The binder covers a surface of β-strands and adjoining loops, with both nonpolar and charged side chains, on a DNA polymerase ligase (LigD)-like protein from Pseudokineococcus. All structures and binding effects described here are inferred by computation, not observed.

Target sequence: MRPSFVLHDHRRPTHHLDLRLEEDGVLRSWALPRGLPGRAGDRRLAVAVPDHDLDHLAYEDDDKSVADTGWWEEHSRDERRLVLTLHGRGAPRRYALVRTSRDWLLLLTTQQP

The starting design is a 63-residue minibinder that has no reliably modelled placement on the target: RRRRRRRRLRRLSRAEGRELFERYARLAVGDELTSDQWDELADLADDYAYTPEDLEFIEEIHQ

Predicted starting complex, target first:
């Protein structure tokens, strides 16, 4: 089975995106105050936040809506790094999530599907 | 191993540290870094990757 992802557009505490990846029966989640990187060389903060239940994949309310959704695939992983592709509504995009001392960093890779 | 890497990175001037971070970030987008270089990128990111607004957001999320 292909694991799901959702990108939520979330208006509180300040406007940001939430990236949620289905893994091990939960949604691993990061808040992205500056969103996803759009170009090679962009780098974005990703703040790890608590896991959510899978029923959050389609969740919406007055402050939160689904900005993108689909499935994701892992290309490589170790303790400090996850390289993955998001297969959303548009063209697939490949990213690296890098764990730093403060939190995470999200990069758009040059090699794209 | 991690302590030695952080001690070496601390010796860099601010200009040298920023230059190294930007070089590794460019190589990371090409997926060309070794495992040790990924660790160095991660260590340097604390100093160079985040804006003051990013740091403010981290504080808000933890409040």
């Amino acid at each position: 089975m292909r694991p799901s992802f959702v990108l939520h557009d979330h208006r509180r505490p300040t406007h940001h995106l939430d990236l949620r990846l289905e893994e091990d029966g939960v949604l691993r989640s990061w808040a992205l105050p500056r969103g996803l990187p759009g170009r090679a060389g962009d780098r974005r903060l990703a703040v790890a936040v608590p896991d959510h239940d899978l029923d959050h994949l389609a969740y919406e309310d007055d402050d939160k809506s689904v900005a993108d959704t689909g499935w994701w695939e892992e290309h490589s992983r170790d303790e400090r790094r996850l390289v993955l592709t998001l297969h959303g509504r548009g063209a697939p995009r490949r990213y690296a999530l890098v764990r730093t001392s403060r939190d995470w960093l999200l990069l758009l890779t040059t090699q794209q599907p | 191993r991690r302590r030695r890497r952080r001690r070496r990175l601390r010796r860099l001037s601010r200009a040298e540290g920023r230059e190294l971070f930007e070089r590794y970030a460019r190589l990371a987008v090409g997926d060309e870094l070794t495992s040790d270089q990924w660790d160095e990128l991660a260590d340097l990111a604390d100093d160079y990757a985040y804006t003051p607004e990013d740091l403010e957001f981290i504080e808000e999320i933890h409040q």

Each step alters the best design so far, called the template. Substitutions are always in the binder.

The first step introduces Gly30Lys in helix 2, where the glycine has no assignable contacts. The resulting complex is predicted to be tighter than with the starting design. Lys30 only grazes target Thr110, so the gain may come from replacing a flexible glycine with a residue that favors helix. This design becomes the template.

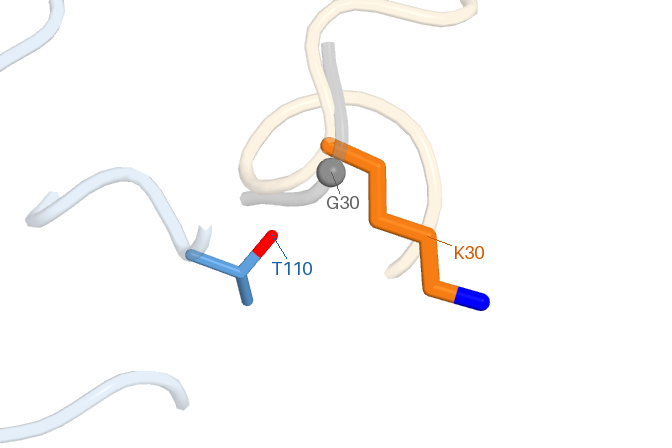
Gly30Lys near target Thr110, with the old side chain gray, the new one orange and target residues blue. In every panel, a dashed line is a polar contact in that particular model; the discussion ignores those that don't recur across predictions.

Ala49Leu changes a loop residue that rests against target Leu105. Once it is introduced, the modelled interaction strengthens greatly. Leu49 packs against target Leu45 and makes a backbone hydrogen bond to target Arg34. The longer nonpolar side chain probably fills space that alanine leaves open, and it is carried forward.

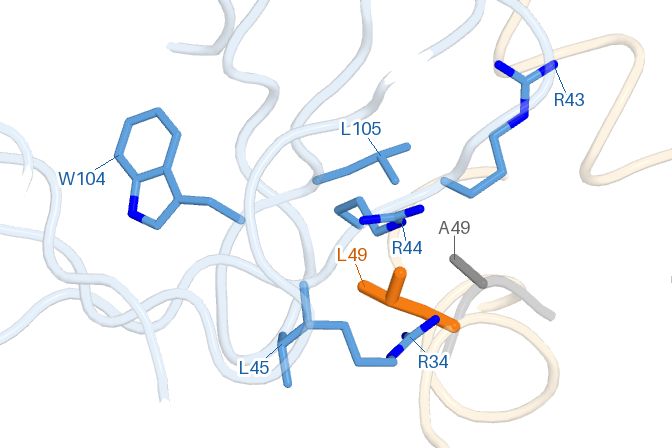
Ala49Leu among target Arg34, Leu45 and Leu105.

The next step combines Phe21Asp, Glu22Asp and Ala42Arg. Phe21 lies against target Arg43 and Leu105, Glu22 forms a salt bridge with that arginine, and Ala42 contacts target Thr100 and Ser101. Should these be adopted, the target is expected to be held far more weakly. The binder shifts: Asp21 takes over the salt bridge, Asp22 has no steady partner, and Arg42 meets the like charge of target Arg80. Lost aromatic packing and repulsion could both contribute, and the template stays.

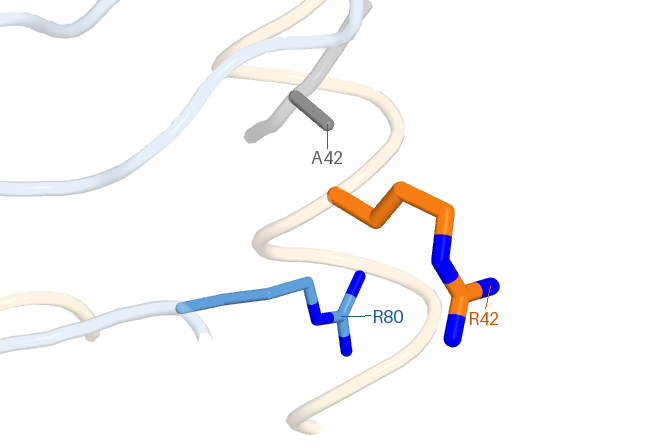
Ala42Arg near target Arg80, with the old binder superposed on the new pose.

Phe57Ala removes a ring in helix 4 that nestles among target Pro13, His16, Ala31 and Pro33. This substitution sharply weakens predicted binding, leaving no dependable pose. The ring probably anchors the helix in a pocket that a methyl group cannot fill.

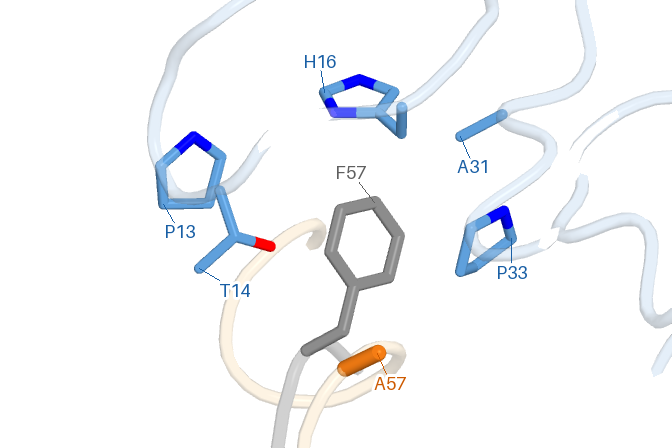
Phe57Ala among target Pro13, His16, Ala31 and Pro33.

Val29Ala, Leu49Ala and Glu56Ala follow together. Val29 packs against target Leu107 and Thr109, Leu49 against target Leu45, and Glu56 has no lasting contact. Computed binding after these substitutions is weaker. Ala29 makes a backbone hydrogen bond with target Thr110, Ala49 settles back on target Leu105, and Ala56 remains unengaged. Reversing the earlier gain at position 49 is a plausible cause, although the trimmed valine may share the cost.

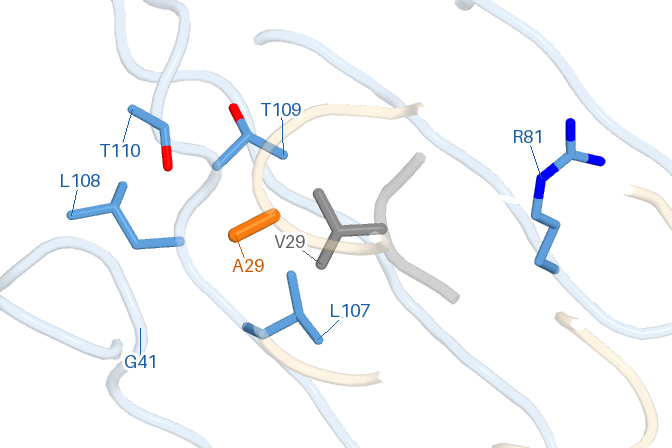
Val29Ala near target Leu107, Thr109 and Thr110.

Another step introduces Ala25Ser, Asp54Glu and Ile58Arg. Ala25 touches target Arg43, Asp54 pairs with target Arg34, and Ile58 lies on target Leu45 and Val47. With these in place, predicted binding is about the same as for the template. Ser25 keeps its contact, Glu54 still packs against Arg34 but loses the salt bridge, and Arg58 pairs with target Asp103 near the like-charged Arg102. Gains and losses may cancel, and the template is retained.

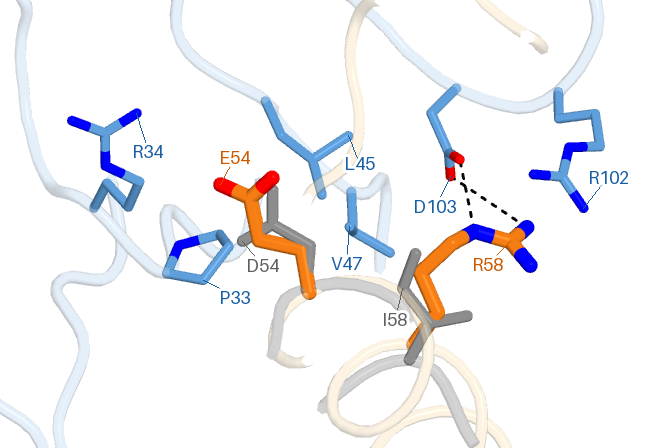
Asp54Glu and Ile58Arg with target Arg34, Leu45, Val47, Arg102 and Asp103.

Lys30Gly, Leu41Phe and Leu49Ala are tested next. Lys30 has no steady contact in the template, Leu41 brushes target Val98, and Leu49 contacts target Arg34 and Leu45. The complex bearing all three is modelled as looser. Phe41 reaches target Val98, Leu105 and Leu107, while Ala49 again gives up Leu45. The added packing apparently cannot offset undoing both earlier gains, but phenylalanine's own effect is unresolved.

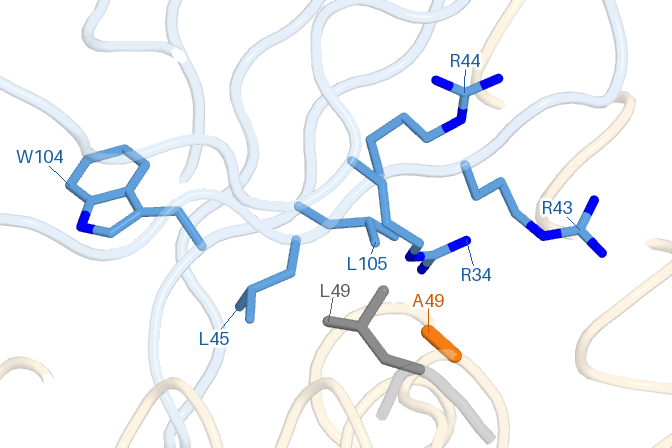
Leu49Ala among target Arg34, Leu45 and Leu105.

The following step makes Phe21Tyr, Asp43Glu and Leu55Phe. Phe21 packs against target Arg43 and Leu105, Asp43 hydrogen-bonds to target Ser101, and Leu55 skims target Arg102. Once they are introduced, the predicted interaction strengthens. Tyr21 touches the same partners only lightly, Glu43 makes a backbone hydrogen bond to Ser101, and Phe55 has no persistent contact. These contacts do not explain the gain, and no single substitution can be credited. All three enter the template.

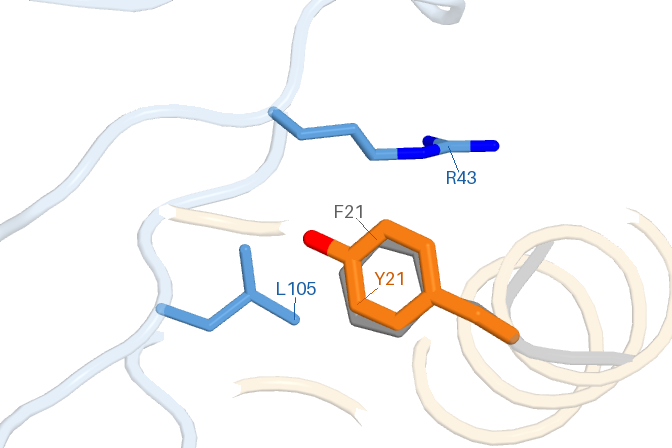
Phe21Tyr beside target Arg43 and Leu105.

Glu22Tyr, Ala25Ile and Leu49Asp then alter two residues that contact target Arg43, along with the leucine lying on target Leu45 and Leu105. Should they be adopted, the target is predicted to be held much more weakly. The binder moves, Tyr22 finds no stable partner, Ile25 packs against target Leu107, and Asp49 merely grazes target Arg34. A carboxylate is a poor match for a leucine patch, which may explain part of the loss.

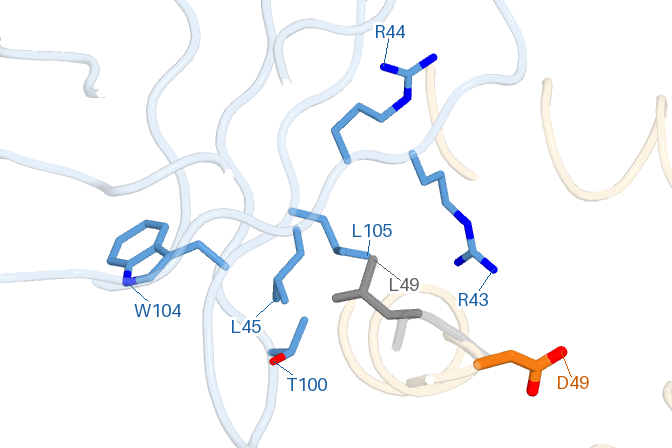
Leu49Asp near target Leu45 and Leu105.

Val29Gln replaces a residue that packs against target Leu107 and Thr109 and makes a backbone hydrogen bond to target Arg81. It leaves computed binding essentially as it is. Gln29 instead contacts target Gly41 and Thr110, while binder Tyr21 gains a hydrogen bond to target Arg43 and Glu22 loses its salt bridge. Helix 2 seems able to trade one set of contacts for another. The template keeps valine.

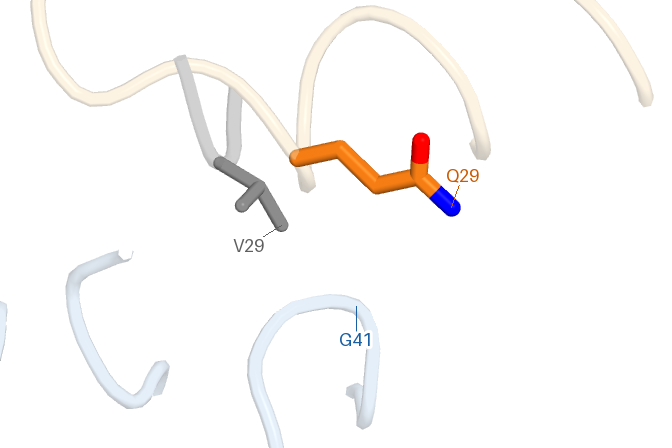
Val29Gln near target Gly41, with the old binder superposed on the new pose.

Asp31Gln neutralizes a loop residue that forms a salt bridge with target Arg81 but also sits near target Asp78. Predicted binding afterwards is about the same. Gln31 packs against target Val83, and binder Val29 exchanges its hydrogen bond to Arg81 for bonds to target Thr110. Removing an attraction and a repulsion together may balance out, and aspartate is retained.

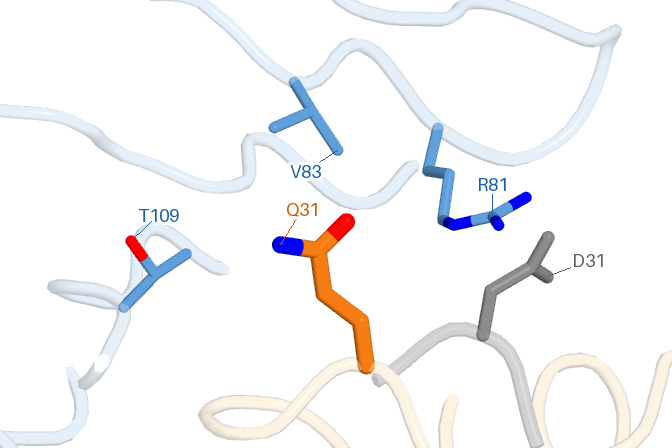
Asp31Gln near target Arg81 and Val83.

Ala28Val enlarges a helix 2 residue whose backbone hydrogen-bonds to target Arg81. With it in place, modelled binding is weaker than for the template. Val28 keeps that bond and adds packing against target Val98, but its neighbor Val29 loses its own bond to Arg81. The extra bulk may disturb how the helix sits.

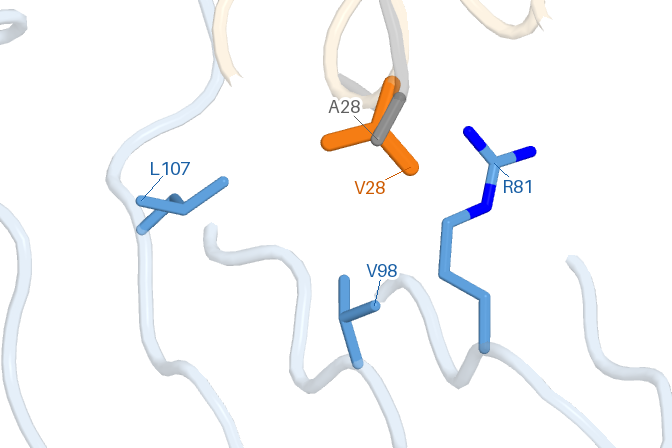
Ala28Val among target Arg81, Val98 and Leu107.

Glu22His, Ala42Gly and Ile61Thr are applied together. Glu22 pairs with target Arg43, Ala42 lies on target Thr100 and bonds to the Ser101 backbone, and Ile61 lightly touches target Ala31, Val47 and Val49. The complex is predicted to be far looser, and no trustworthy pose emerges. Glycine could unsettle helix 3 where it meets the target backbone, though the three effects cannot be separated.

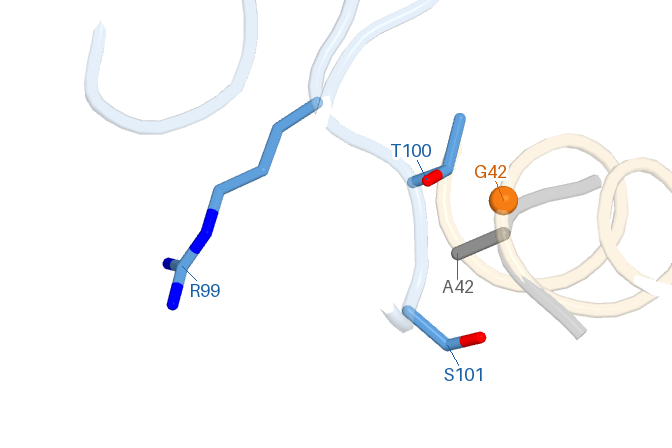
Ala42Gly beside target Thr100 and Ser101.

Asp31Leu, Leu49Asn and Ile61Val come next, changing the partner of target Arg81, the residue on target Leu45 and Leu105, and the light contact near target Val47. Once they are introduced, the computed interaction weakens greatly. Leu31 packs against target Val83 and Thr109, Asn49 makes only glancing contacts, and Val61 stays marginal. Since Asp31Gln alone is tolerated and position 61 contributes little contact, the polar residue at 49 is the likeliest cause.

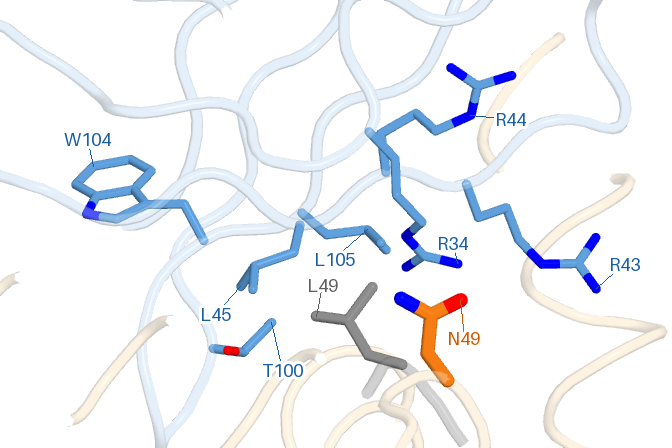
Leu49Asn among target Arg34, Leu45 and Leu105.

Ala28Leu returns to the alanine that hydrogen-bonds to target Arg81. Should it be adopted, the target is expected to be held more weakly. Leu28 packs against target Val98 and Leu107, but binder residues 28, 29 and 31 all lose contacts with Arg81. As with valine, added packing brings no benefit, which suggests that the helix fits best with a small residue here.

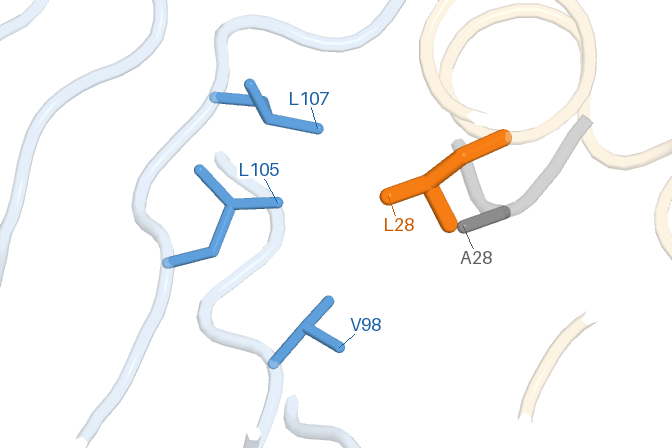
Ala28Leu near target Val98 and Leu107.

Leu41His changes a helix 3 residue that makes only slight contact with target Val98. It weakens predicted binding. His41 brushes target Arg43 and Leu105, and binder Ala28 and Val29 lose their hydrogen bonds to target Arg81. Leucine may help hold the binder's helices together in a way that the more polar histidine cannot.

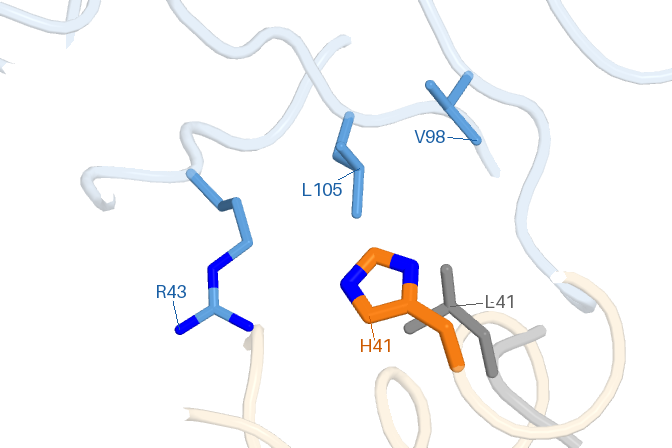
Leu41His near target Arg43, Val98 and Leu105.

Phe57Leu places an aliphatic side chain in the pocket formed by target Pro13, His16, Ala31 and Pro33. Modelled binding afterwards is far weaker, with no reliable placement of the binder. Together with the alanine result, this suggests that the pocket needs the size or flat shape of a ring, beyond nonpolar character alone.

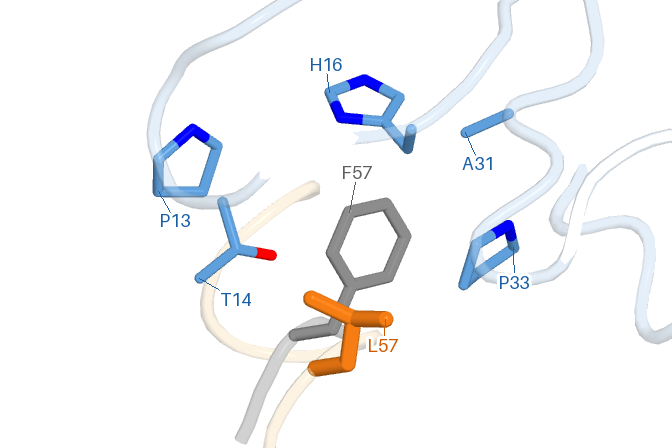
Phe57Leu among target Pro13, His16, Ala31 and Pro33.

Asp46Trp replaces a helix 3 residue that packs and forms a salt bridge with target Arg102. With it in place, predicted binding is much weaker than for the template, and the pose becomes uncertain. The indole lacks the complementary charge and may also be too large to fit beside this loop.

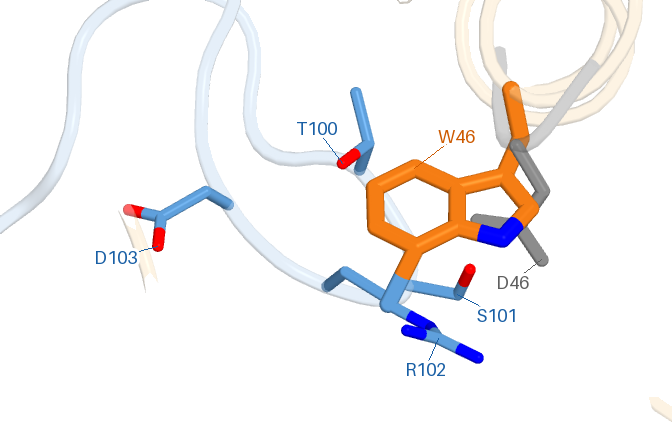
Asp46Trp beside target Ser101, Arg102 and Asp103.

The best design overall carries Phe21Tyr, Gly30Lys, Asp43Glu, Ala49Leu and Leu55Phe. It has a confidently modelled interface and is predicted to bind far better than the starting design.

Final sequence: RRRRRRRRLRRLSRAEGRELYERYARLAVKDELTSDQWDELAELADDYLYTPEDFEFIEEIHQ

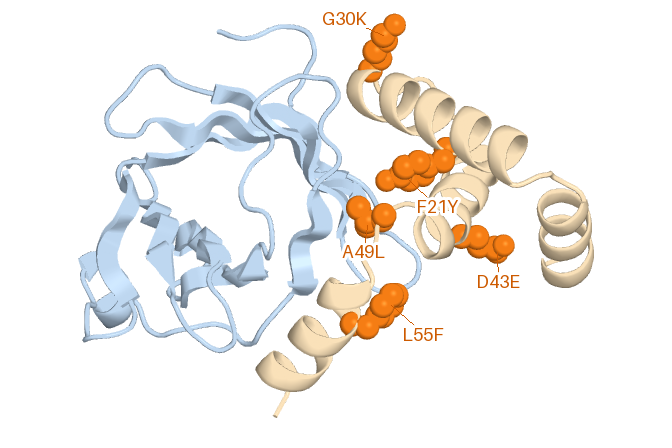
The final complex, with the target pale blue, the binder pale orange and side chains that differ from the start as orange spheres.

The predictions favor a binder with two nonpolar anchors: phenylalanine at 57 in the pocket of target Pro13, His16, Ala31 and Pro33, and leucine at 49 on target Leu45 and Leu105. They also favor aspartate at 46 opposite target Arg102, a small residue at 28, leucine over histidine at 41, and lysine over glycine at 30. Alanine at 42, close against target Thr100 and Ser101, appears worth keeping, although it is only varied alongside other positions.

Binder Trp38 on target Arg80, Arg81 and Val98, Asp39 paired with target Arg80, and Tyr50 on target Leu45 and Asp103 also form part of the modelled interface, but their importance is untested. Positions 29 and 31 each accept glutamine, so not every packing contact or salt bridge appears essential. The predictions argue against smaller aliphatic residues at 57, small or polar residues at 49, added bulk at 28, and tryptophan in place of the acid at 46.